# Side-chain changes in a nanobody against Vibrio iron-regulated protein A

A helix-borne tyrosine, with its broad ring and hydrogen-bonding hydroxyl, is the most distinctive residue of the site examined here on iron-regulated protein A from Vibrio. The binder was a 113-residue nanobody. All structures and effects on binding came from a computational model, and none was measured.

Target sequence, possibly one domain of the protein: MSNLKENLVAMQALYLADGSGLDFILRDKGQEALADDIAQQFEDTLETWPQESSLFDMLQTKAGYRTALAQFNKLEQLKYLIGEEAAIKLGVVIGFNATDGD

Starting nanobody: DVQLVESGGGLVQPGGSLRLSCAASESILNIILTAWYRQGPGEQRELVAVIFSFGLILYADSVKGRFTISRDNAKNMVYLLMSNLRPEDTAVYYCNRGLDEPWGQGTQVTVSS

Structure prediction before any mutation:
Amino acid sequence: MSNLKENLVAMQALYLADGSGLDFILRDKGQEALADDIAQQFEDTLETWPQESSLFDMLQTKAGYRTALAQFNKLEQLKYLIGEEAAIKLGVVIGFNATDGD
Amino acid sequence: DVQLVESGGGLVQPGGSLRLSCAASESILNIILTAWYRQGPGEQRELVAVIFSFGLILYADSVKGRFTISRDNAKNMVYLLMSNLRPEDTAVYYCNRGLDEPWGQGTQVTVSS
Repeated sequence: MSNLKENLVAMQALYLADGSGLDFILRDKGQEALADDIAQQFEDTLETWPQESSLFDMLQTKAGYRTALAQFNKLEQLKYLIGEEAAIKLGVVIGFNATDGD
Repeated sequence: DVQLVESGGGLVQPGGSLRLSCAASESILNIILTAWYRQGPGEQRELVAVIFSFGLILYADSVKGRFTISRDNAKNMVYLLMSNLRPEDTAVYYCNRGLDEPWGQGTQVTVSS
């Protein structure tokens, strides 16, 4: 879980890029609501990031399983906002894979 | 509600192979993960293998190199290919998409001479 979290933090930093990343590009194109949704989704997903270091161990218990599913649903929403909605508004294909290091 | 039905268990000799099947009532692309668990006599249920819709696969250390989890999206099936079976693999095997969901009847695997 920790390597995946570090990747997500890096993606958030690239999204913002001190006002020169995808966040700025979306706002410049009049897509402020989408830019806010993406920023919020990054923050929400990181705020709920599990403390356990092992995904396999999380899946051993009912509580850990619910936490893992909730977290992957949040990642999937982030993938949707960037890979589908932002891509359409910008007319490009955006490759975004938060799980690439697993 | 997605329903998962296990099949393919049986009696095999040590060193033998079996393929377990997990049939889903809807597209497995809508299921973030499918997992195989097992419960041996007098033991707690333990996780054996997991396959995620995005391709990540996890195995228990006790089965790495011997078991292979896979999926067939067109048939809505998840498989567990078990090779080089040992007596300690004897258990009822269950597939499940989450510990919140009701467990099925499972499929019995017995490894004995």

Residues were numbered sequentially along each chain, without an antibody numbering scheme. Every change was made in the nanobody, and each variant was built on and compared with the best design so far, called the template. The first template was the starting nanobody, which the model could not place reliably on the target.

## I57K, L99I and D100L

This variant added a positive charge to CDR2 and made CDR3 more hydrophobic. No contacts could be assigned to the old residues. No effect on affinity was expected. The binding mode remained uncertain, and the template was kept.

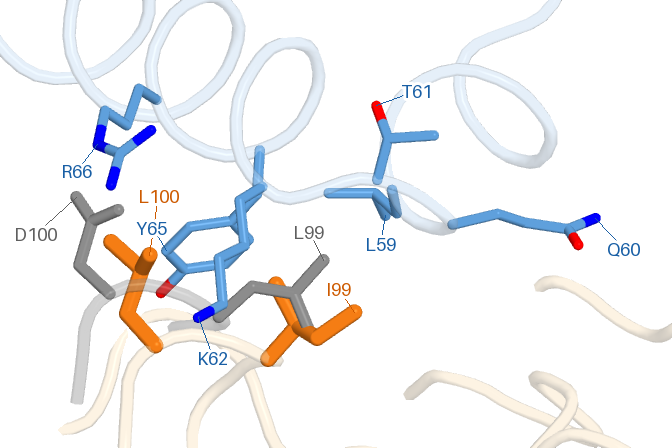
L99I and D100L near target L59 to K62, Y65 and R66, with old side chains gray, new ones orange and target residues blue. In every panel, a dashed line is a polar contact in that particular model; a bond that most other predictions lack is treated as absent in the text.

## S53R and L56Y

Two CDR2 residues without defined contacts gave way to a long cation and an aromatic ring. The variant was predicted to bind about as tightly as the template. It too lacked a dependable placement and was set aside.

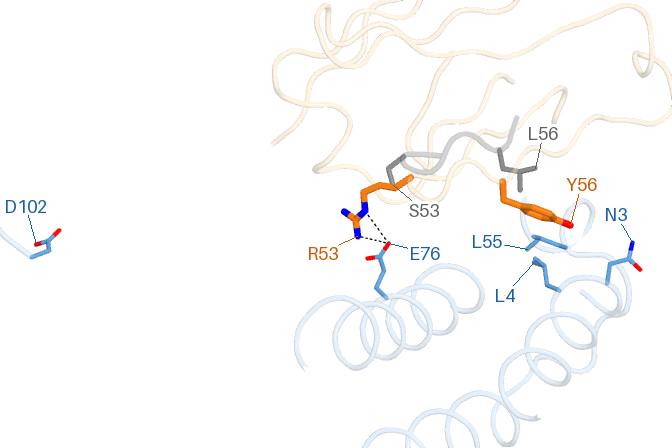
L56Y and S53R with target L4, L55, E76 and D102.

## V50W and Y59M

In CDR2, whose contacts were still unknown, a small valine became tryptophan and a tyrosine became methionine. Relative to the template, this made the nanobody a poorer predicted binder. Neither complex was well enough defined to show why.

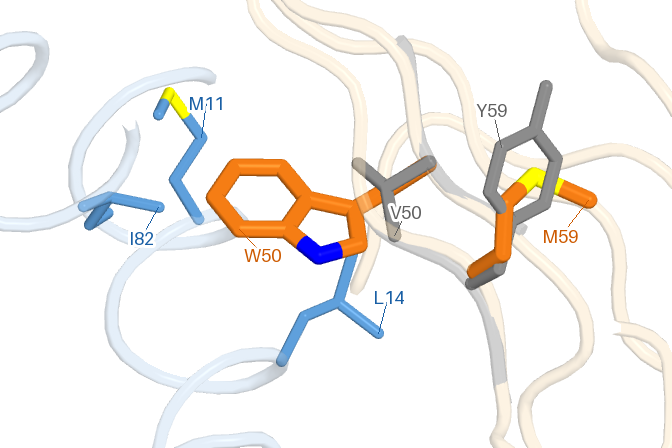
V50W and Y59M with target M11, L14 and I82, the old binder laid onto the new pose.

## F54M and L56Y

A flexible methionine replaced the ring at CDR2 position 54, and tyrosine replaced L56. Neither old residue had known partners. The predicted effect on affinity was strongly beneficial, and the variant became the template.

A defined interface emerged. M54 lay against target L75, E76 and K79, and Y56 against target L55, F72, T99 and D102. Methionine can bend to follow a helical surface, while tyrosine can cover hydrophobic residues and still tolerate polar neighbors. Since L56Y had not helped alongside S53R, M54 probably mattered, alone or together with Y56.

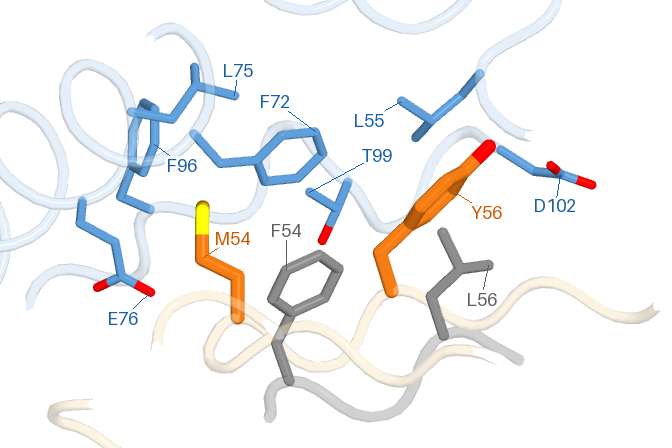
F54M and L56Y with target L55, F72, L75, E76, T99 and D102.

## I57K and L99I

In the template, I57 of CDR2 had no persistent target contact, and L99 of CDR3 rested on target T61 and K62. The modelled complex was about as tight as before, so the template stayed. K57 only grazed target D102, and I99 met target K62 and Y65. One aliphatic side chain seemed to serve as well as the other.

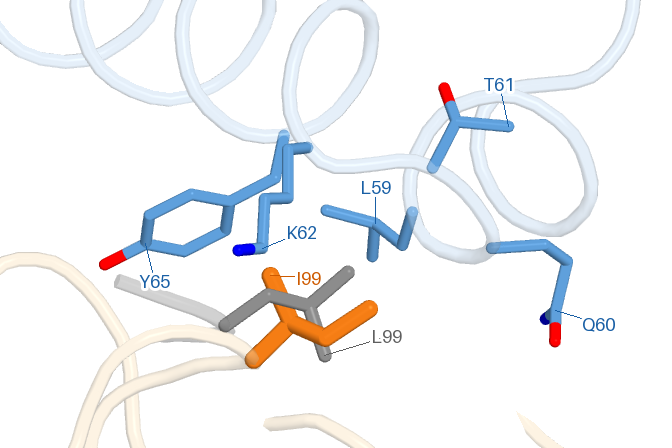
L99I with target L59 to K62 and Y65.

## F52Y, Y56H and R97Y

In CDR2, F52 and Y56 both leaned on target L55 and F72, with Y56 also reaching target T99 and D102. R97 of CDR3 hydrogen-bonded through its backbone to target Y65. The changes made a far poorer predicted binder, and the model lost the binding mode. An added hydroxyl and a smaller, more polar ring may have suited the hydrophobic patch badly, though R97Y could also have contributed.

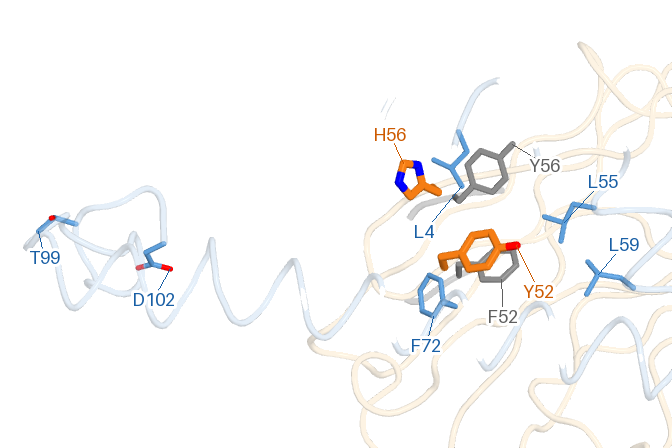
Y56H and F52Y with target L4, L55, L59 and F72.

## S53G, Y56F and G98Y

Nanobody S53 hydrogen-bonded to target E76, Y56 spanned target L55, F72, T99 and D102, and G98 of CDR3 brushed target Y65. The computed effect on affinity was severely detrimental. No reliable placement survived. The variant had lost two hydroxyls and gained a ring in place of glycine, so either missing polar contacts or crowding could have been responsible.

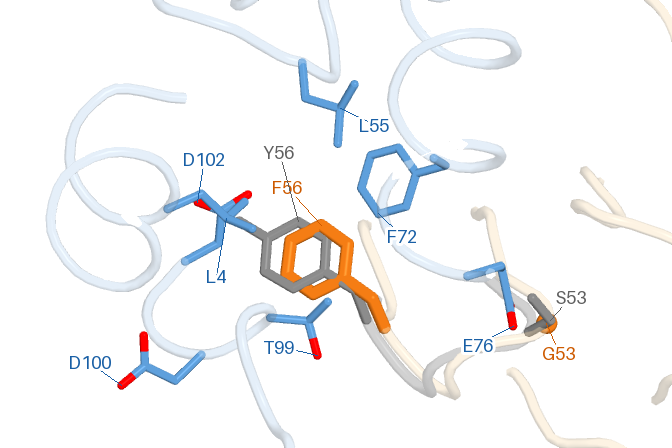
Y56F and S53G with target L55, F72, E76, T99 and D102.

## S53R, Y59R and L99I

Besides the hydrogen bond from S53 to target E76, these changes involved a faint contact from Y59 to target F56 and the packing of L99 against target T61 and K62. The variant was predicted to bind more tightly and became the template.

R53 formed a salt bridge with target E76, R59 made a backbone hydrogen bond with target D102, and I99 spread over target Q60, T61, K62 and Y65. Nanobody M54, Y56 and D100 gained contacts with target F72, G101 and K62, respectively. Arginines near acidic residues plausibly helped, although no change was isolated. S53R had brought no gain earlier, when the binding mode was undefined.

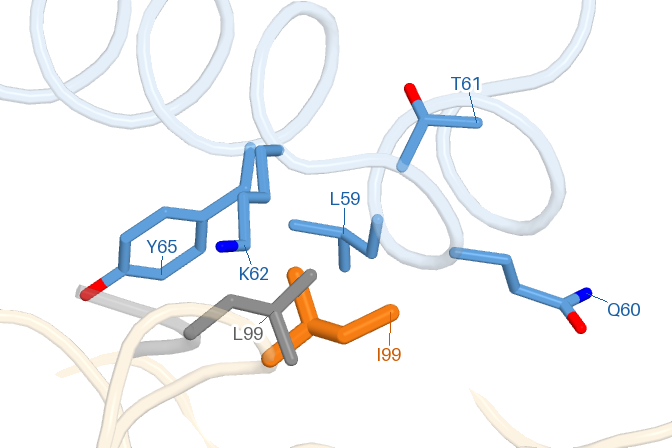
L99I with target Q60, T61, K62 and Y65.

## F52Y and M54Q

Nanobody F52 sat against target L55, L59 and F72. M54 contacted target F72, L75, E76 and T99 and made a backbone hydrogen bond with target K79. Relative to the template, the variant was a much weaker predicted binder, and its position became uncertain. Both changes preserved approximate size but added polar groups, which are probably costly to bury against leucine and phenylalanine.

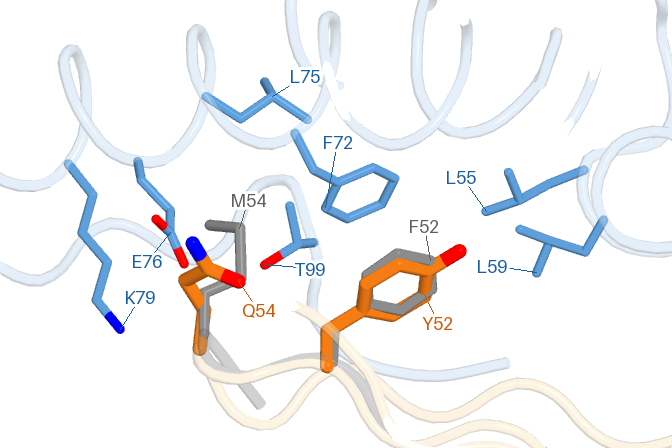
M54Q and F52Y with target L55, L59, F72 and L75, the variant laid onto the earlier design's pose.

## R53S, M54N and Y56L

These changes spanned the CDR2 residues that paired with target E76 (R53), lay along target F72 and L75 (M54), and linked target L55 and F72 to the T99 to G101 loop (Y56). A large detrimental effect on affinity was expected. The model could no longer settle on a complex, plausibly because a charge, a hydrophobic side chain and a ring were lost together.

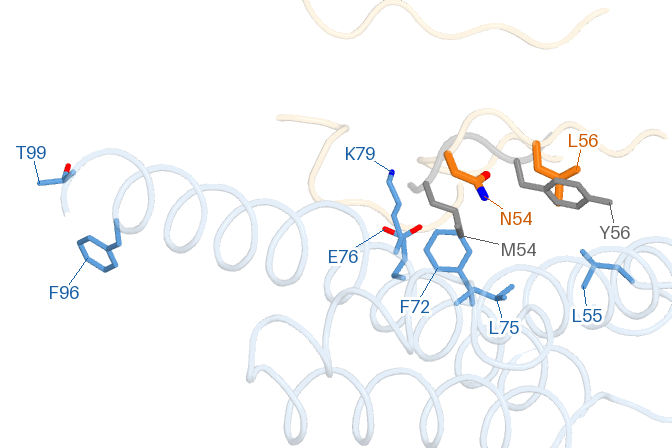
M54N and Y56L with target L55, F72, L75, E76 and T99.

## I32M and R59W

I32 of CDR1 touched target L69, F72 and N73, and R59 had its backbone hydrogen bond with target D102. The variant was modelled as binding about as tightly as the template and was not adopted. M32 kept the old contacts and reached target E76, while W59 only skimmed target F56. Either both positions were tolerant, or a gain offset a loss.

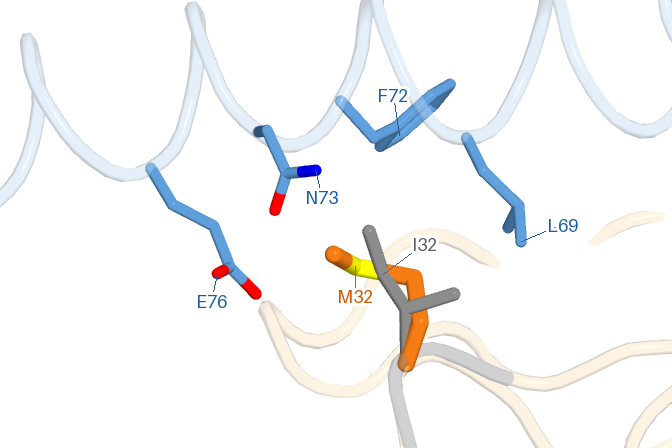
I32M with target L69, F72, N73 and E76.

## M54G and I57H

Nanobody M54 lay against target F72, L75, E76 and T99, whereas I57 made only glancing contact with target G101 and D102. The pair made the nanobody a poorer predicted binder.

G54 hardly reached target K79 and T99, and Y56 lost target F72. H57 formed main-chain hydrogen bonds with target T99 and G101, while R53 and L58 picked up target F72 and G101, respectively. These additions apparently did not repay the lost methionine packing.

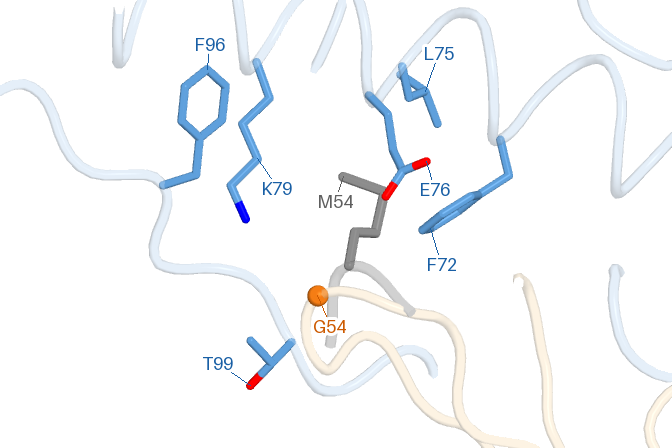
M54G with target F72, L75, E76, K79 and T99.

## I32G, T34I and I57K

In CDR1, I32 contacted target L69, F72 and N73, and T34 had no lasting partner. I57 lay at the fringe of target G101 and D102. The computed effect on affinity was beneficial, and all three changes entered the template.

The new residues touched little: G32 grazed target L69, I34 had no regular contact, and K57 remained peripheral. Elsewhere, framework Y37 gained a hydrogen bond to target Y65, and F52 reached target A68. Nanobody L47, R97 and D100 lost their interactions with target Q60, Y65 and K62, respectively. The nanobody may have settled slightly differently, but the contacts did not identify the responsible change.

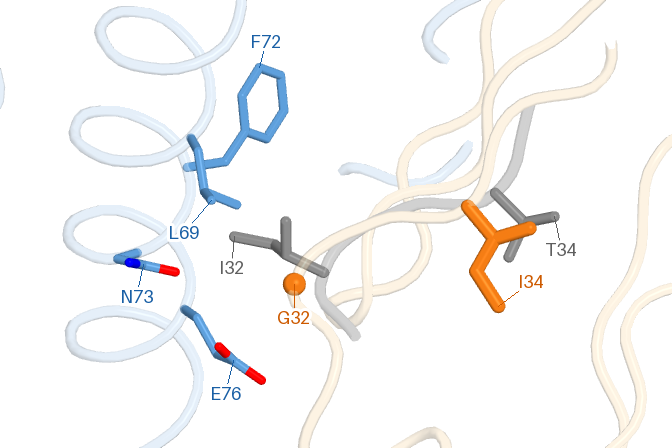
I32G and T34I with target L69, F72, N73 and E76.

## M54N, Y56L and R59Y

In this template, M54 covered target F72, L75 and E76. Y56 touched target L4, L55 and F72 and hydrogen-bonded to the backbone of target G101, and R59 formed a salt bridge with target D102. The variant was predicted to bind far less tightly, with no trustworthy placement. M54N and Y56L had now twice accompanied such a loss, which pointed to that pair more than to R59Y.

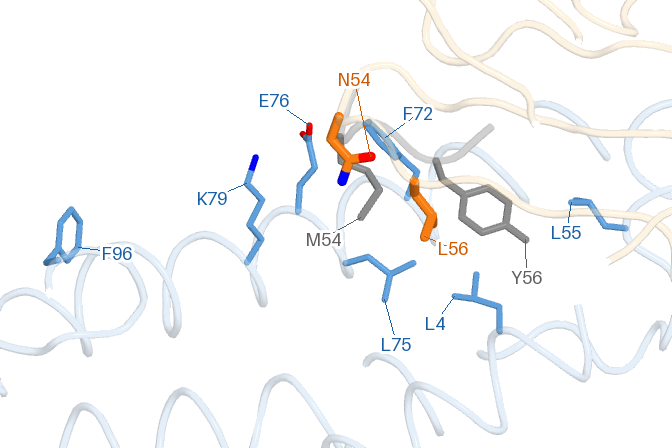
Y56L and M54N with target L4, L55, F72 and L75.

## G32S and G98S

These glycines of CDR1 and CDR3 lightly touched target L69 and Y65, respectively. Replacing both with serine made a poorer predicted binder.

S32 met target L69, S98 and R97 made backbone hydrogen bonds with target Y65, and nanobody D100 engaged target K62 and R66. However, Y37 lost its bond to target Y65, F52 lost target A68, and I99 lost target T61. The serines may have undone the preceding adjustment in fit.

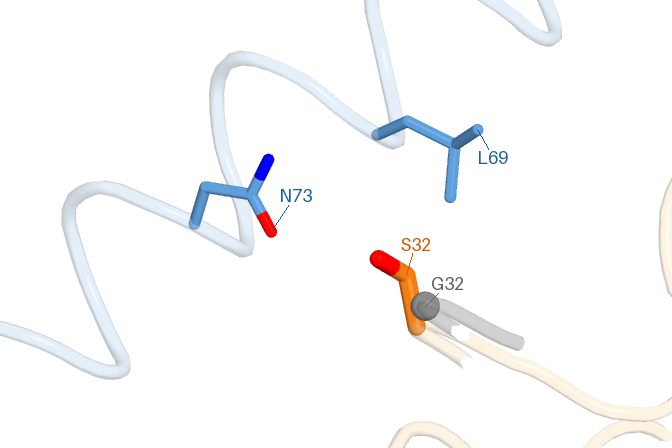
G32S with target L69 and N73.

## V50D, L58I and I99W

Nanobody V50 rested on target L59, L58 on target L55 and F56, and I99 on target T61, K62 and Y65. The expected effect on affinity was detrimental.

D50 added contact with target Y65, I58 with target L59, and W99 with target Q60 and, by a hydrogen bond, the backbone of target L59. Nanobody D100 paired with target K62, while K64 left target D102. Burying a carboxylate against leucine may have outweighed the added contacts.

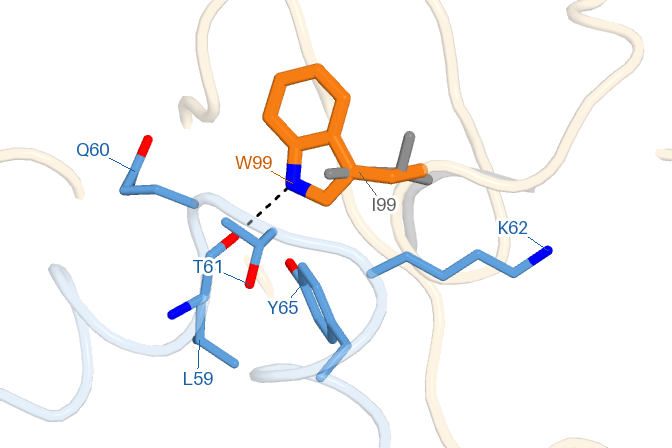
I99W with target L59 to K62 and Y65.

## F52R, R53K and L58M

Nanobody F52 touched target L55, A68 and F72, R53 paired with target E76, and L58 lay against target L55 and F56. The modelled complex was far weaker than the template's, and its geometry was unreliable. R53K and L58M were conservative, so the likeliest cause was the charge that F52R brought to the hydrophobic patch.

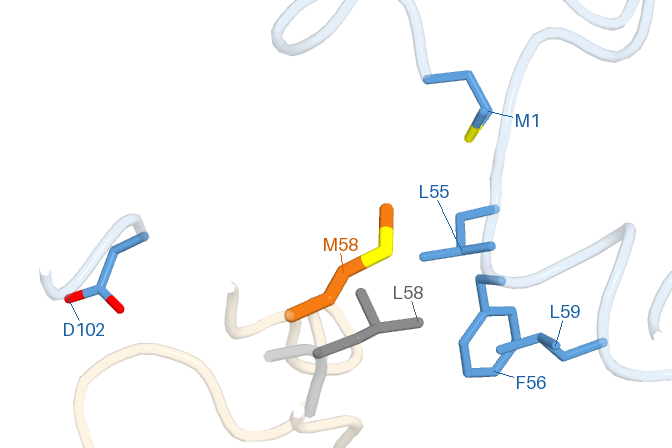
L58M with target L55, F56 and L59.

## L33W, G55L and G98W

L33 of CDR1 pressed against target Y65, while G55 of CDR2 and G98 of CDR3 just reached target T99 and Y65, respectively. The changes made the nanobody a far poorer predicted binder, without a defined binding mode. Two tryptophans probably crowded target Y65, and leucine may have strained the CDR2 turn.

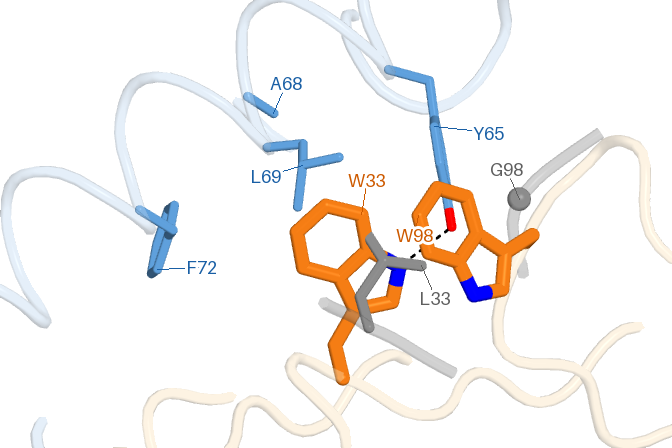
L33W and G98W with target Y65, A68, L69 and F72.

## The final design

The best design carried I32G, T34I, S53R, F54M, L56Y, I57K, Y59R and L99I. It was predicted to bind far better than the starting nanobody, through a confidently modelled interface.

Final nanobody: DVQLVESGGGLVQPGGSLRLSCAASESILNIGLIAWYRQGPGEQRELVAVIFRMGYKLRADSVKGRFTISRDNAKNMVYLLMSNLRPEDTAVYYCNRGIDEPWGQGTQVTVSS

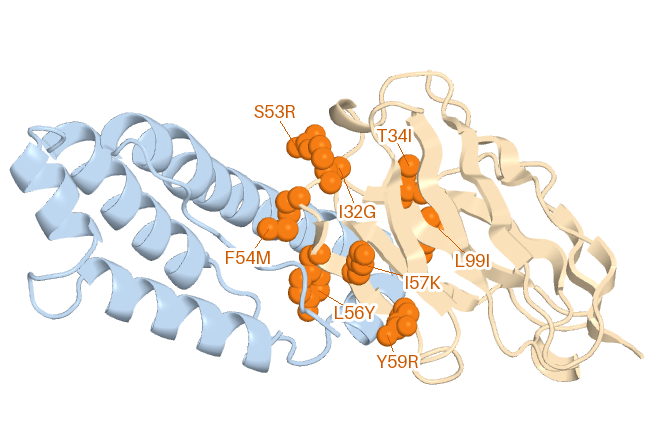
The final complex, with the target pale blue, the binder pale orange and side chains that differ from the start as orange spheres.

## What the target wants from a binder

The predictions favored hydrophobic coverage of target L55, F56, L59, F72 and L75, chiefly by CDR2. The preferred residues were phenylalanine at nanobody position 52, methionine at 54 and tyrosine at 56, supported by aliphatic L47, V50 and L58. At the edges, R53 and R59 paired with target E76 and D102, although position 59 appeared more tolerant. Around target Y65, the models favored modest aliphatic side chains at 33 and 99, a hydrogen bond from framework Y37, and glycine at 98.

Changes to avoid, by these predictions, were polar or charged side chains at 50, 52 and 54, loss of the tyrosine at 56, and added bulk at 33, 55 and 98. Because changes were always tested in groups, these preferences remained inferences. Additional contacts alone did not ensure tighter predicted binding.